# Substitutions in a minibinder designed against a CopC domain-containing protein

The target is a CopC domain-containing protein from Acidiphilium.

Target sequence: MRKSLKSASVIAALLAVPVSAMAHAYPAHETPPSGAVLKQLPGEVSITFTETINRHFSGIVVQGPNGKTVSHGINRLARNNPKTLIIHLRRSNRAGRYTVVWHALASDGHRTHGRYSFQVTP

Starting minibinder: SLADLPEPEILAAFERHLREEVGLDLGDGDVTEAEQRLIDREHRRWRRRHGLPVNPEYFNFPEQ

Every structure and binding outcome here comes from prediction rather than measurement.

## 1. Candidate L11->I

Binder L11, in the first helix, rests against target F57 and L105. With the starting sequence as the baseline, L11->I greatly raises predicted affinity. Isoleucine touches the same residues, so the contacts alone do not explain the gain; its branch near the backbone may fit this hydrophobic patch more snugly. This candidate becomes the parent sequence.

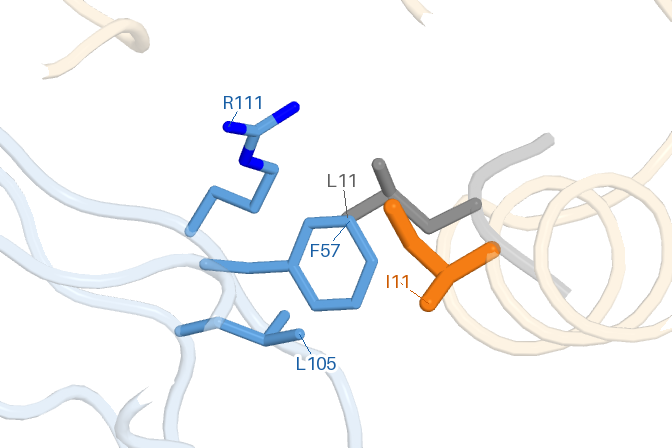
L11->I beside target F57, L105 and R111, with the old side chain gray, the new one orange and target residues blue. Throughout, dashed lines are the polar contacts of just the one model drawn; the discussion ignores those that don't recur across predictions.

## 2. Candidate V31->F

Binder V31 sits in the loop between the first two helices and touches target H56. With V31->F, modelled binding comes out far weaker than for the parent sequence. The complex no longer settles into a reliable arrangement, so the new contacts are unknown. A phenyl ring may be too bulky here, and valine stays.

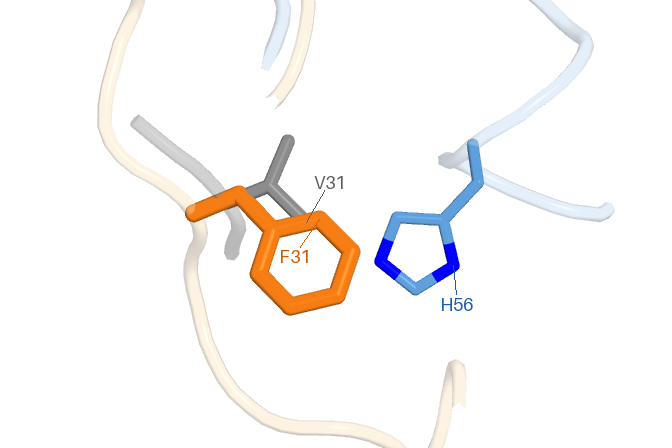
V31->F beside target H56.

## 3. Candidate N60->L

Binder N60, in the C-terminal loop, hydrogen bonds to target H103 and the backbone of target S58. Given N60->L, the binder is predicted to bind much worse. Leucine lies against target F57 and S58, but its side chain cannot hydrogen bond. Binder E57 gains contact with target H103, while binder G29 loses its backbone bond to target H56. The added packing apparently cannot replace the polar anchoring, and N60 is kept.

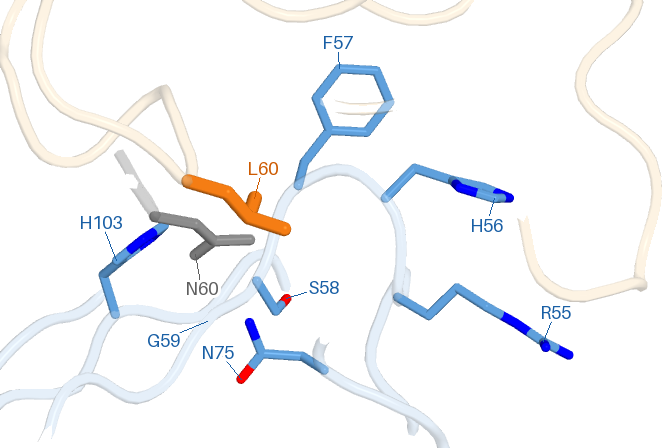
N60->L among target H56, F57, S58 and H103.

## 4. Candidate N60->V

The same binder asparagine, bonded to target S58 and H103, now gives way to a smaller hydrophobic residue. Relative to the parent sequence, N60->V lowers predicted affinity. Valine touches target H56, and binder E33, Q36 and E57 pick up contacts with target G73, H56 and H103, respectively. Binder G29 again loses its bond to target H56. Both substitutions suggest that the amide helps hold the interface in register, so asparagine remains.

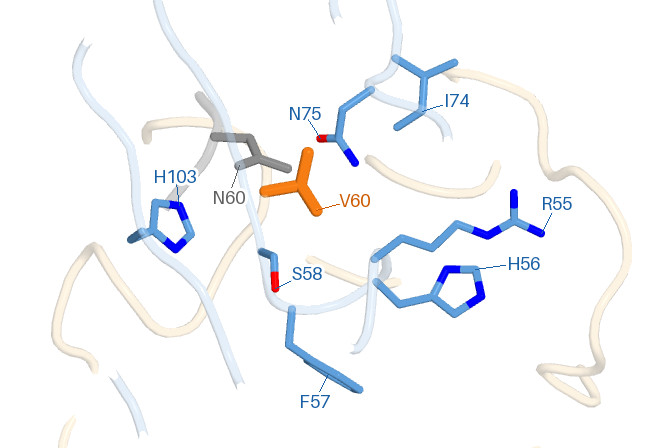
N60->V among target H56, F57, S58 and H103.

## 5. Candidate F59->I

Binder F59, also in the C-terminal loop, only grazes target H103. With F59->I, computed binding comes out much weaker than for the parent sequence. Isoleucine is just as peripheral, but binder E7 loses its packing against target R111, and binder N60 its bond to the target S58 backbone. The ring may matter indirectly, by positioning other binder residues, and it is retained.

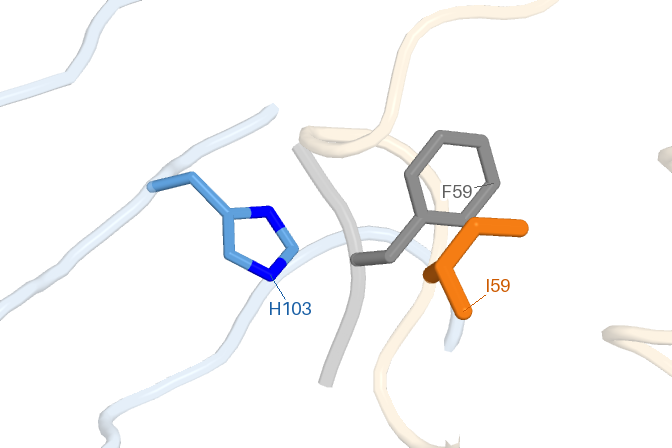
F59->I near target H103.

## 6. Candidate E33->D

Binder E33, in the second helix, makes only glancing contact with target G73. If the binder is given E33->D, it is expected to bind far worse. No dependable docking emerges, which the marginal original contact does not explain. The charge is unchanged, so glutamate's greater length or stronger helix preference may be what counts. The substitution is dropped.

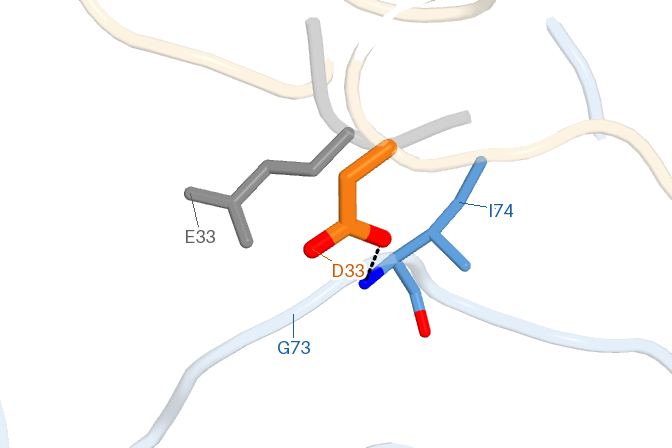
E33->D near target G73 and I74.

## 7. Candidate L26->A

Binder L26, in the loop after the first helix, leans against target H56 and F57. Against the parent sequence, L26->A sharply lowers predicted affinity. Alanine still touches target H56 and makes a backbone hydrogen bond to it, but no longer reaches target F57. Losing hydrophobic cover over that ring is the likely cost, and leucine stays.

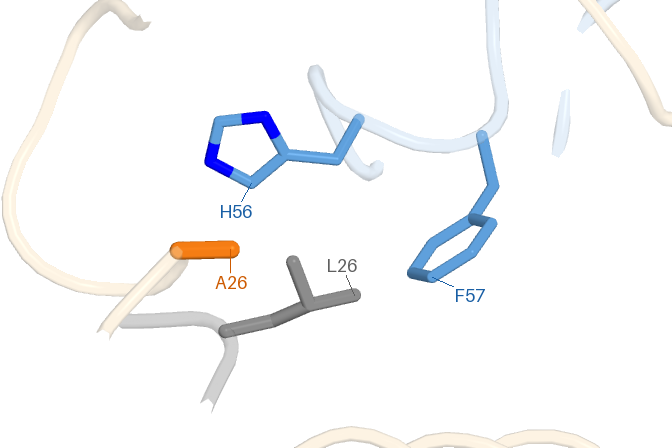
L26->A beside target H56 and F57.

## 8. Candidate H43->V

Binder H43 reaches from the second helix to target F57. With H43->V, modelled binding comes out far weaker than for the parent sequence. The binder cannot be placed reliably, so any explanation is tentative. Valine is shorter, lacks a flat ring to lay against the phenylalanine, and is a modest helix former. The parent keeps H43.

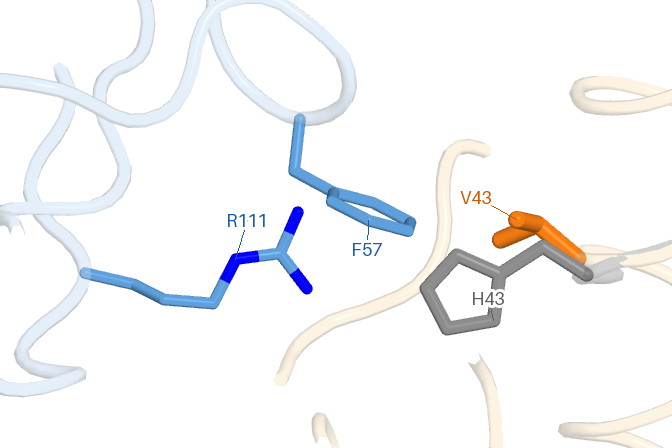
H43->V overlaid on the parent's pose, near target F57 and R111.

## 9. Candidate E33->T

This candidate returns to binder E33, which skims target G73. With E33->T, the binder is predicted to bind much worse. Threonine brushes target G73 and I74, and these faint contacts do not account for the drop. Threonine and aspartate are both shorter than glutamate and less at home in a helix, which points to a possible structural role. Glutamate is retained.

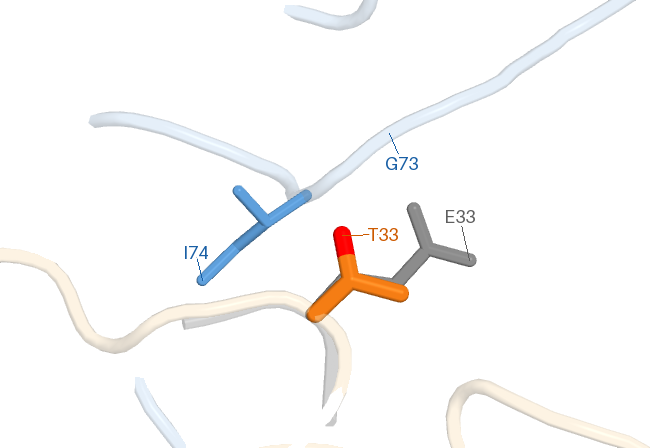
E33->T near target G73 and I74.

## 10. Candidate E57->V

Binder E57, in the C-terminal loop, lies against target H113 and hydrogen bonds to it. With the parent sequence as the baseline, E57->V raises predicted affinity. Valine gives up the hydrogen bond but keeps the packing. A compact nonpolar group may cover the histidine without the cost of stripping water from a carboxylate. The parent sequence now carries both I11 and V57.

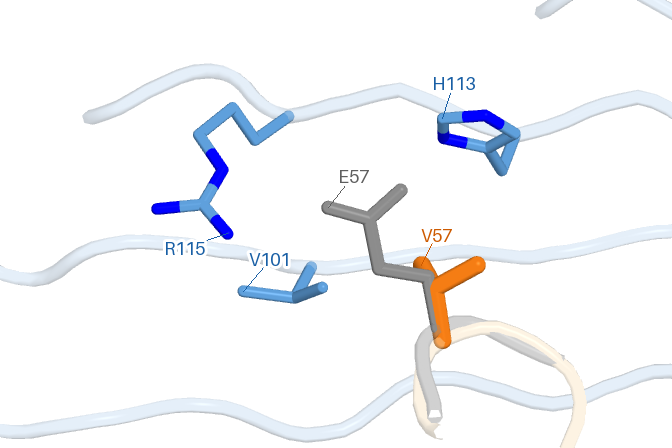
E57->V near target V101, H113 and R115.

## 11. Candidate Y58->D

Binder Y58 lies next along the loop, against target H103, R111 and H113. With Y58->D, computed binding comes out far weaker than for the parent sequence, and the model finds no trustworthy binding mode. Aspartate might seem a natural partner for arginine, but it probably cannot replace a broad aromatic surface spanning these side chains. Tyrosine stays.

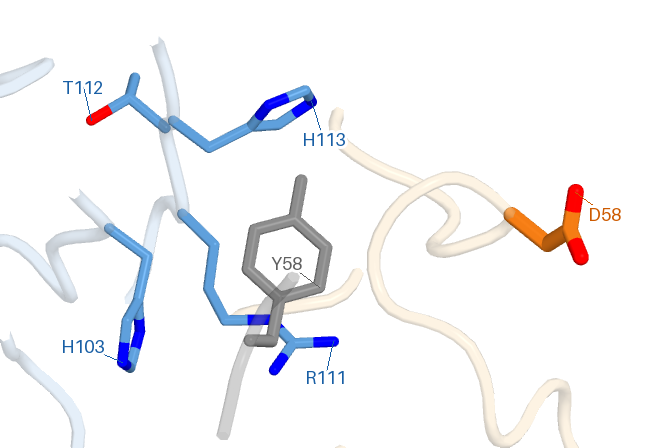
Y58->D overlaid on the parent's pose, near target H103, R111, T112 and H113.

## 12. Candidate P8->R

Binder P8, early in the first helix, touches target G109. If the binder is given P8->R, it is expected to bind better. Arginine lies against target D108 instead, and binder D30 gains contact with target I74. A positive side chain beside an aspartate is plausibly favorable, although no salt bridge is modelled. R8 joins I11 and V57 in the parent sequence.

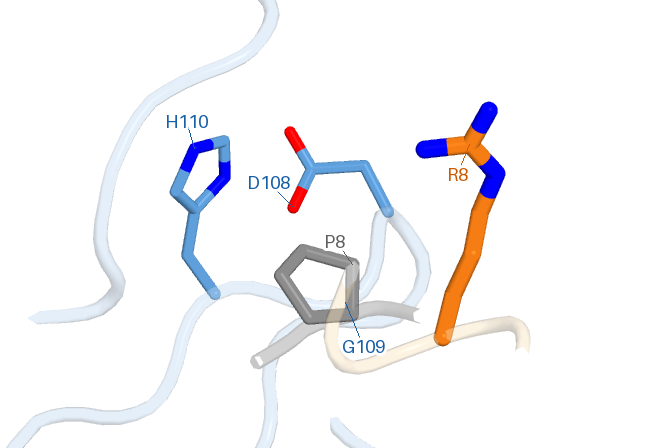
P8->R near target D108, G109 and H110.

## 13. Candidate I11->L

Binder I11 sits against target F57 and L105, and this substitution restores the original leucine alongside binder R8 and V57. Compared with the parent sequence, I11->L lowers predicted affinity. Leucine touches the same target residues, so the difference again seems to lie in side-chain shape. The preference holds in both backgrounds, and isoleucine is kept.

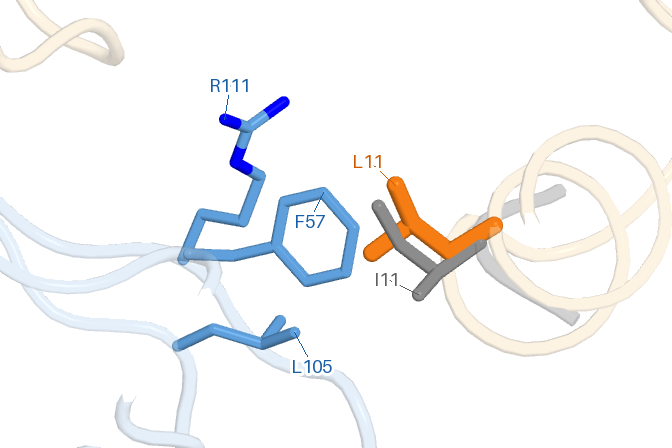
I11->L beside target F57, L105 and R111.

## 14. Candidate R47->D

Binder R47, in the second helix, sits close to the like charge of target R111. With R47->D, modelled binding comes out much weaker than for the parent sequence. Aspartate makes no persistent contact with the target, and binder E7 loses its salt bridge to target R111. R47 may help organize this cluster of charges in a way that outweighs any repulsion, and it remains.

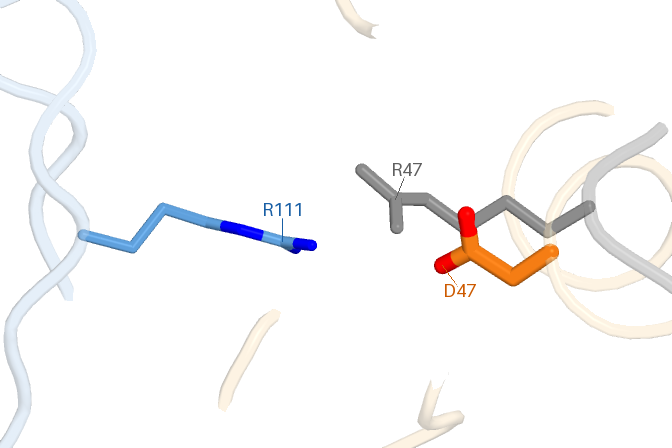
R47->D near target R111.

## 15. Candidate G29->P

Binder G29, in the loop between the helices, hydrogen bonds through its backbone to target H56. Given G29->P, the binder is predicted to bind worse. Proline merely brushes that histidine. Binder D28 loses its backbone bond to target R55, and binder D30 loses its salt bridge to target R55 and its contact with target I74. Proline's restricted backbone and missing amide hydrogen probably disrupt the loop, so glycine stays.

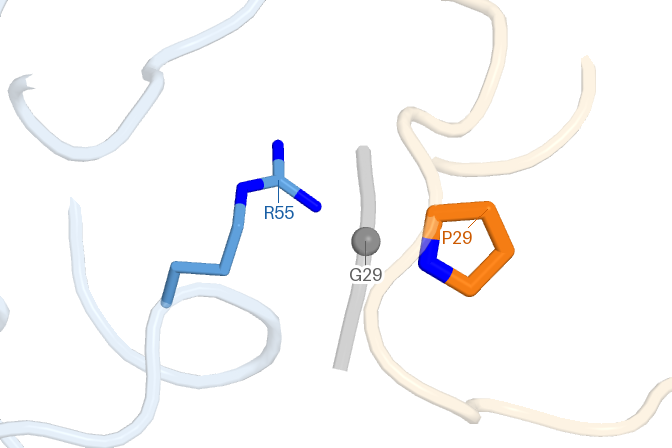
G29->P near target R55.

## 16. Candidate F59->D

Binder F59, with its light touch on target H103, is now replaced by a charged residue. Relative to the parent sequence, F59->D greatly lowers predicted affinity. Aspartate has no lasting target contact. Binder Y58 comes away from target H103 and H113, and binder N60 again loses its bond to the target S58 backbone. New contacts from binder E33 to target I74 and binder V57 to target H103 do not compensate. As with isoleucine, the loop seems to need the ring's support, and F59 is kept.

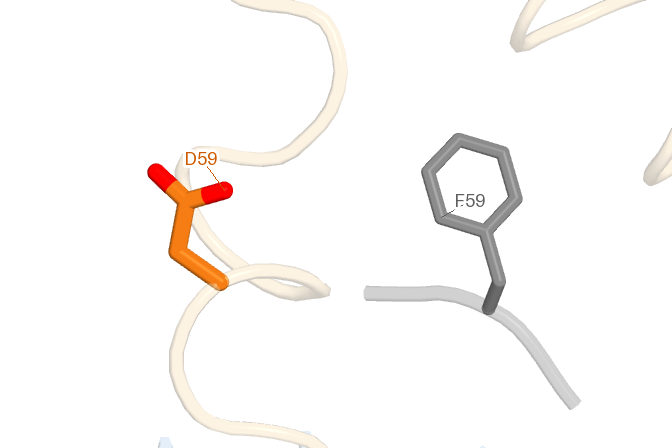
F59->D with the parent binder overlaid on the new pose and no target residue near enough to draw.

## 17. Candidate L26->K

Binder L26 covers parts of target H56 and F57. With L26->K, computed binding comes out weaker than for the parent sequence. Lysine only grazes target H56, and binder D30 loses contact with target I74. Like alanine, it leaves target F57 untouched, suggesting that length is no substitute for leucine's branched hydrophobic end. Leucine is retained.

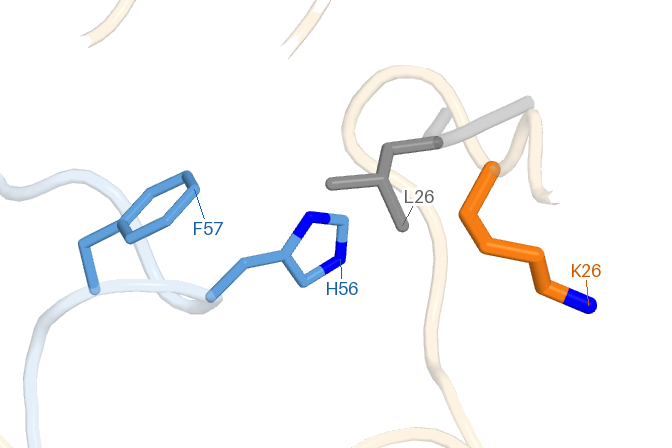
L26->K beside target H56 and F57.

## 18. Candidate D30->E

Binder D30, in the same loop, forms a salt bridge with target R55 and touches target I74 and R76. If the binder is given D30->E, it is expected to bind worse. Glutamate keeps the contacts with target I74 and R76 but loses the salt bridge. The extra methylene probably carries the carboxylate out of position, and aspartate stays.

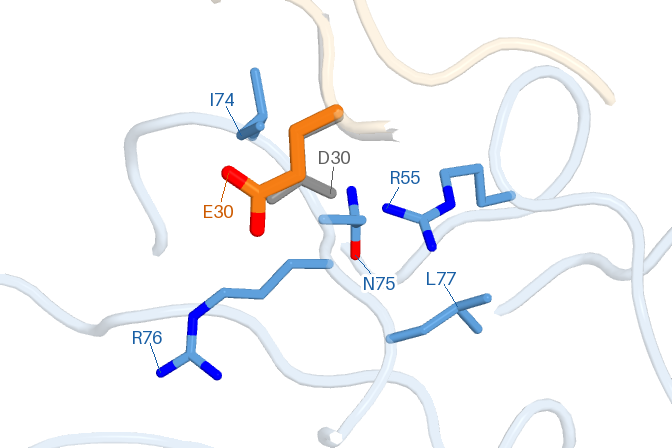
D30->E among target R55, I74 and R76.

## The final design and what the target favors

The best design is candidate 12, which combines P8->R, L11->I and E57->V. It is predicted to bind far better than the starting minibinder, with a confidently modelled interface.

Final sequence: SLADLPEREIIAAFERHLREEVGLDLGDGDVTEAEQRLIDREHRRWRRRHGLPVNPVYFNFPEQ

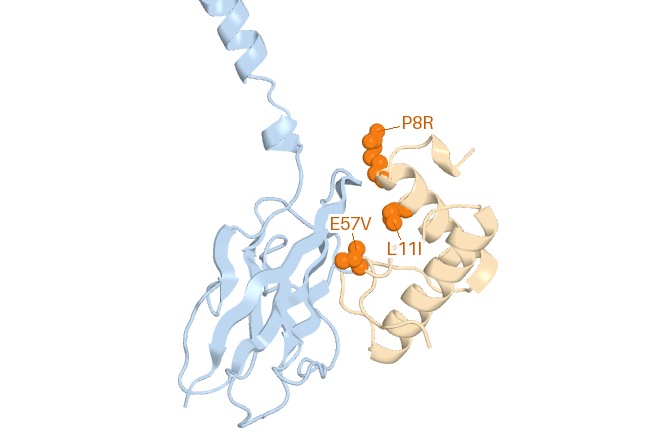
The final complex, with the target pale blue, the binder pale orange and the substituted side chains as orange spheres.

The predictions favor close hydrophobic and aromatic packing around target F57, supplied by binder I11, F14, E15, L26 and H43. Position 11, which also meets target L105, prefers isoleucine to leucine, while positions 26 and 43 do best with the leucine and histidine that reach the ring.

Target R55 and H56 call for precise polar geometry. Binder G27, D28 and G29 engage them through backbone hydrogen bonds, Q36 bonds to the target H56 backbone, and D30 has the length to pair with target R55. The models disfavor proline at binder position 29, glutamate at 30 and phenylalanine at 31.

Around target H103, R111 and H113, the predictions favor an aromatic residue at binder position 58, a compact nonpolar one at 57 and a hydrogen-bonding amide at 60. Binder E7 pairs with target R111, and binder R8 suits the neighborhood of target D108.

Finally, the predictions argue against treating binder E33, R47 or F59 as free positions. Their direct contacts look marginal or even unfavorable, yet every replacement tried causes a large loss in predicted binding, probably because they support the residues that carry the interface.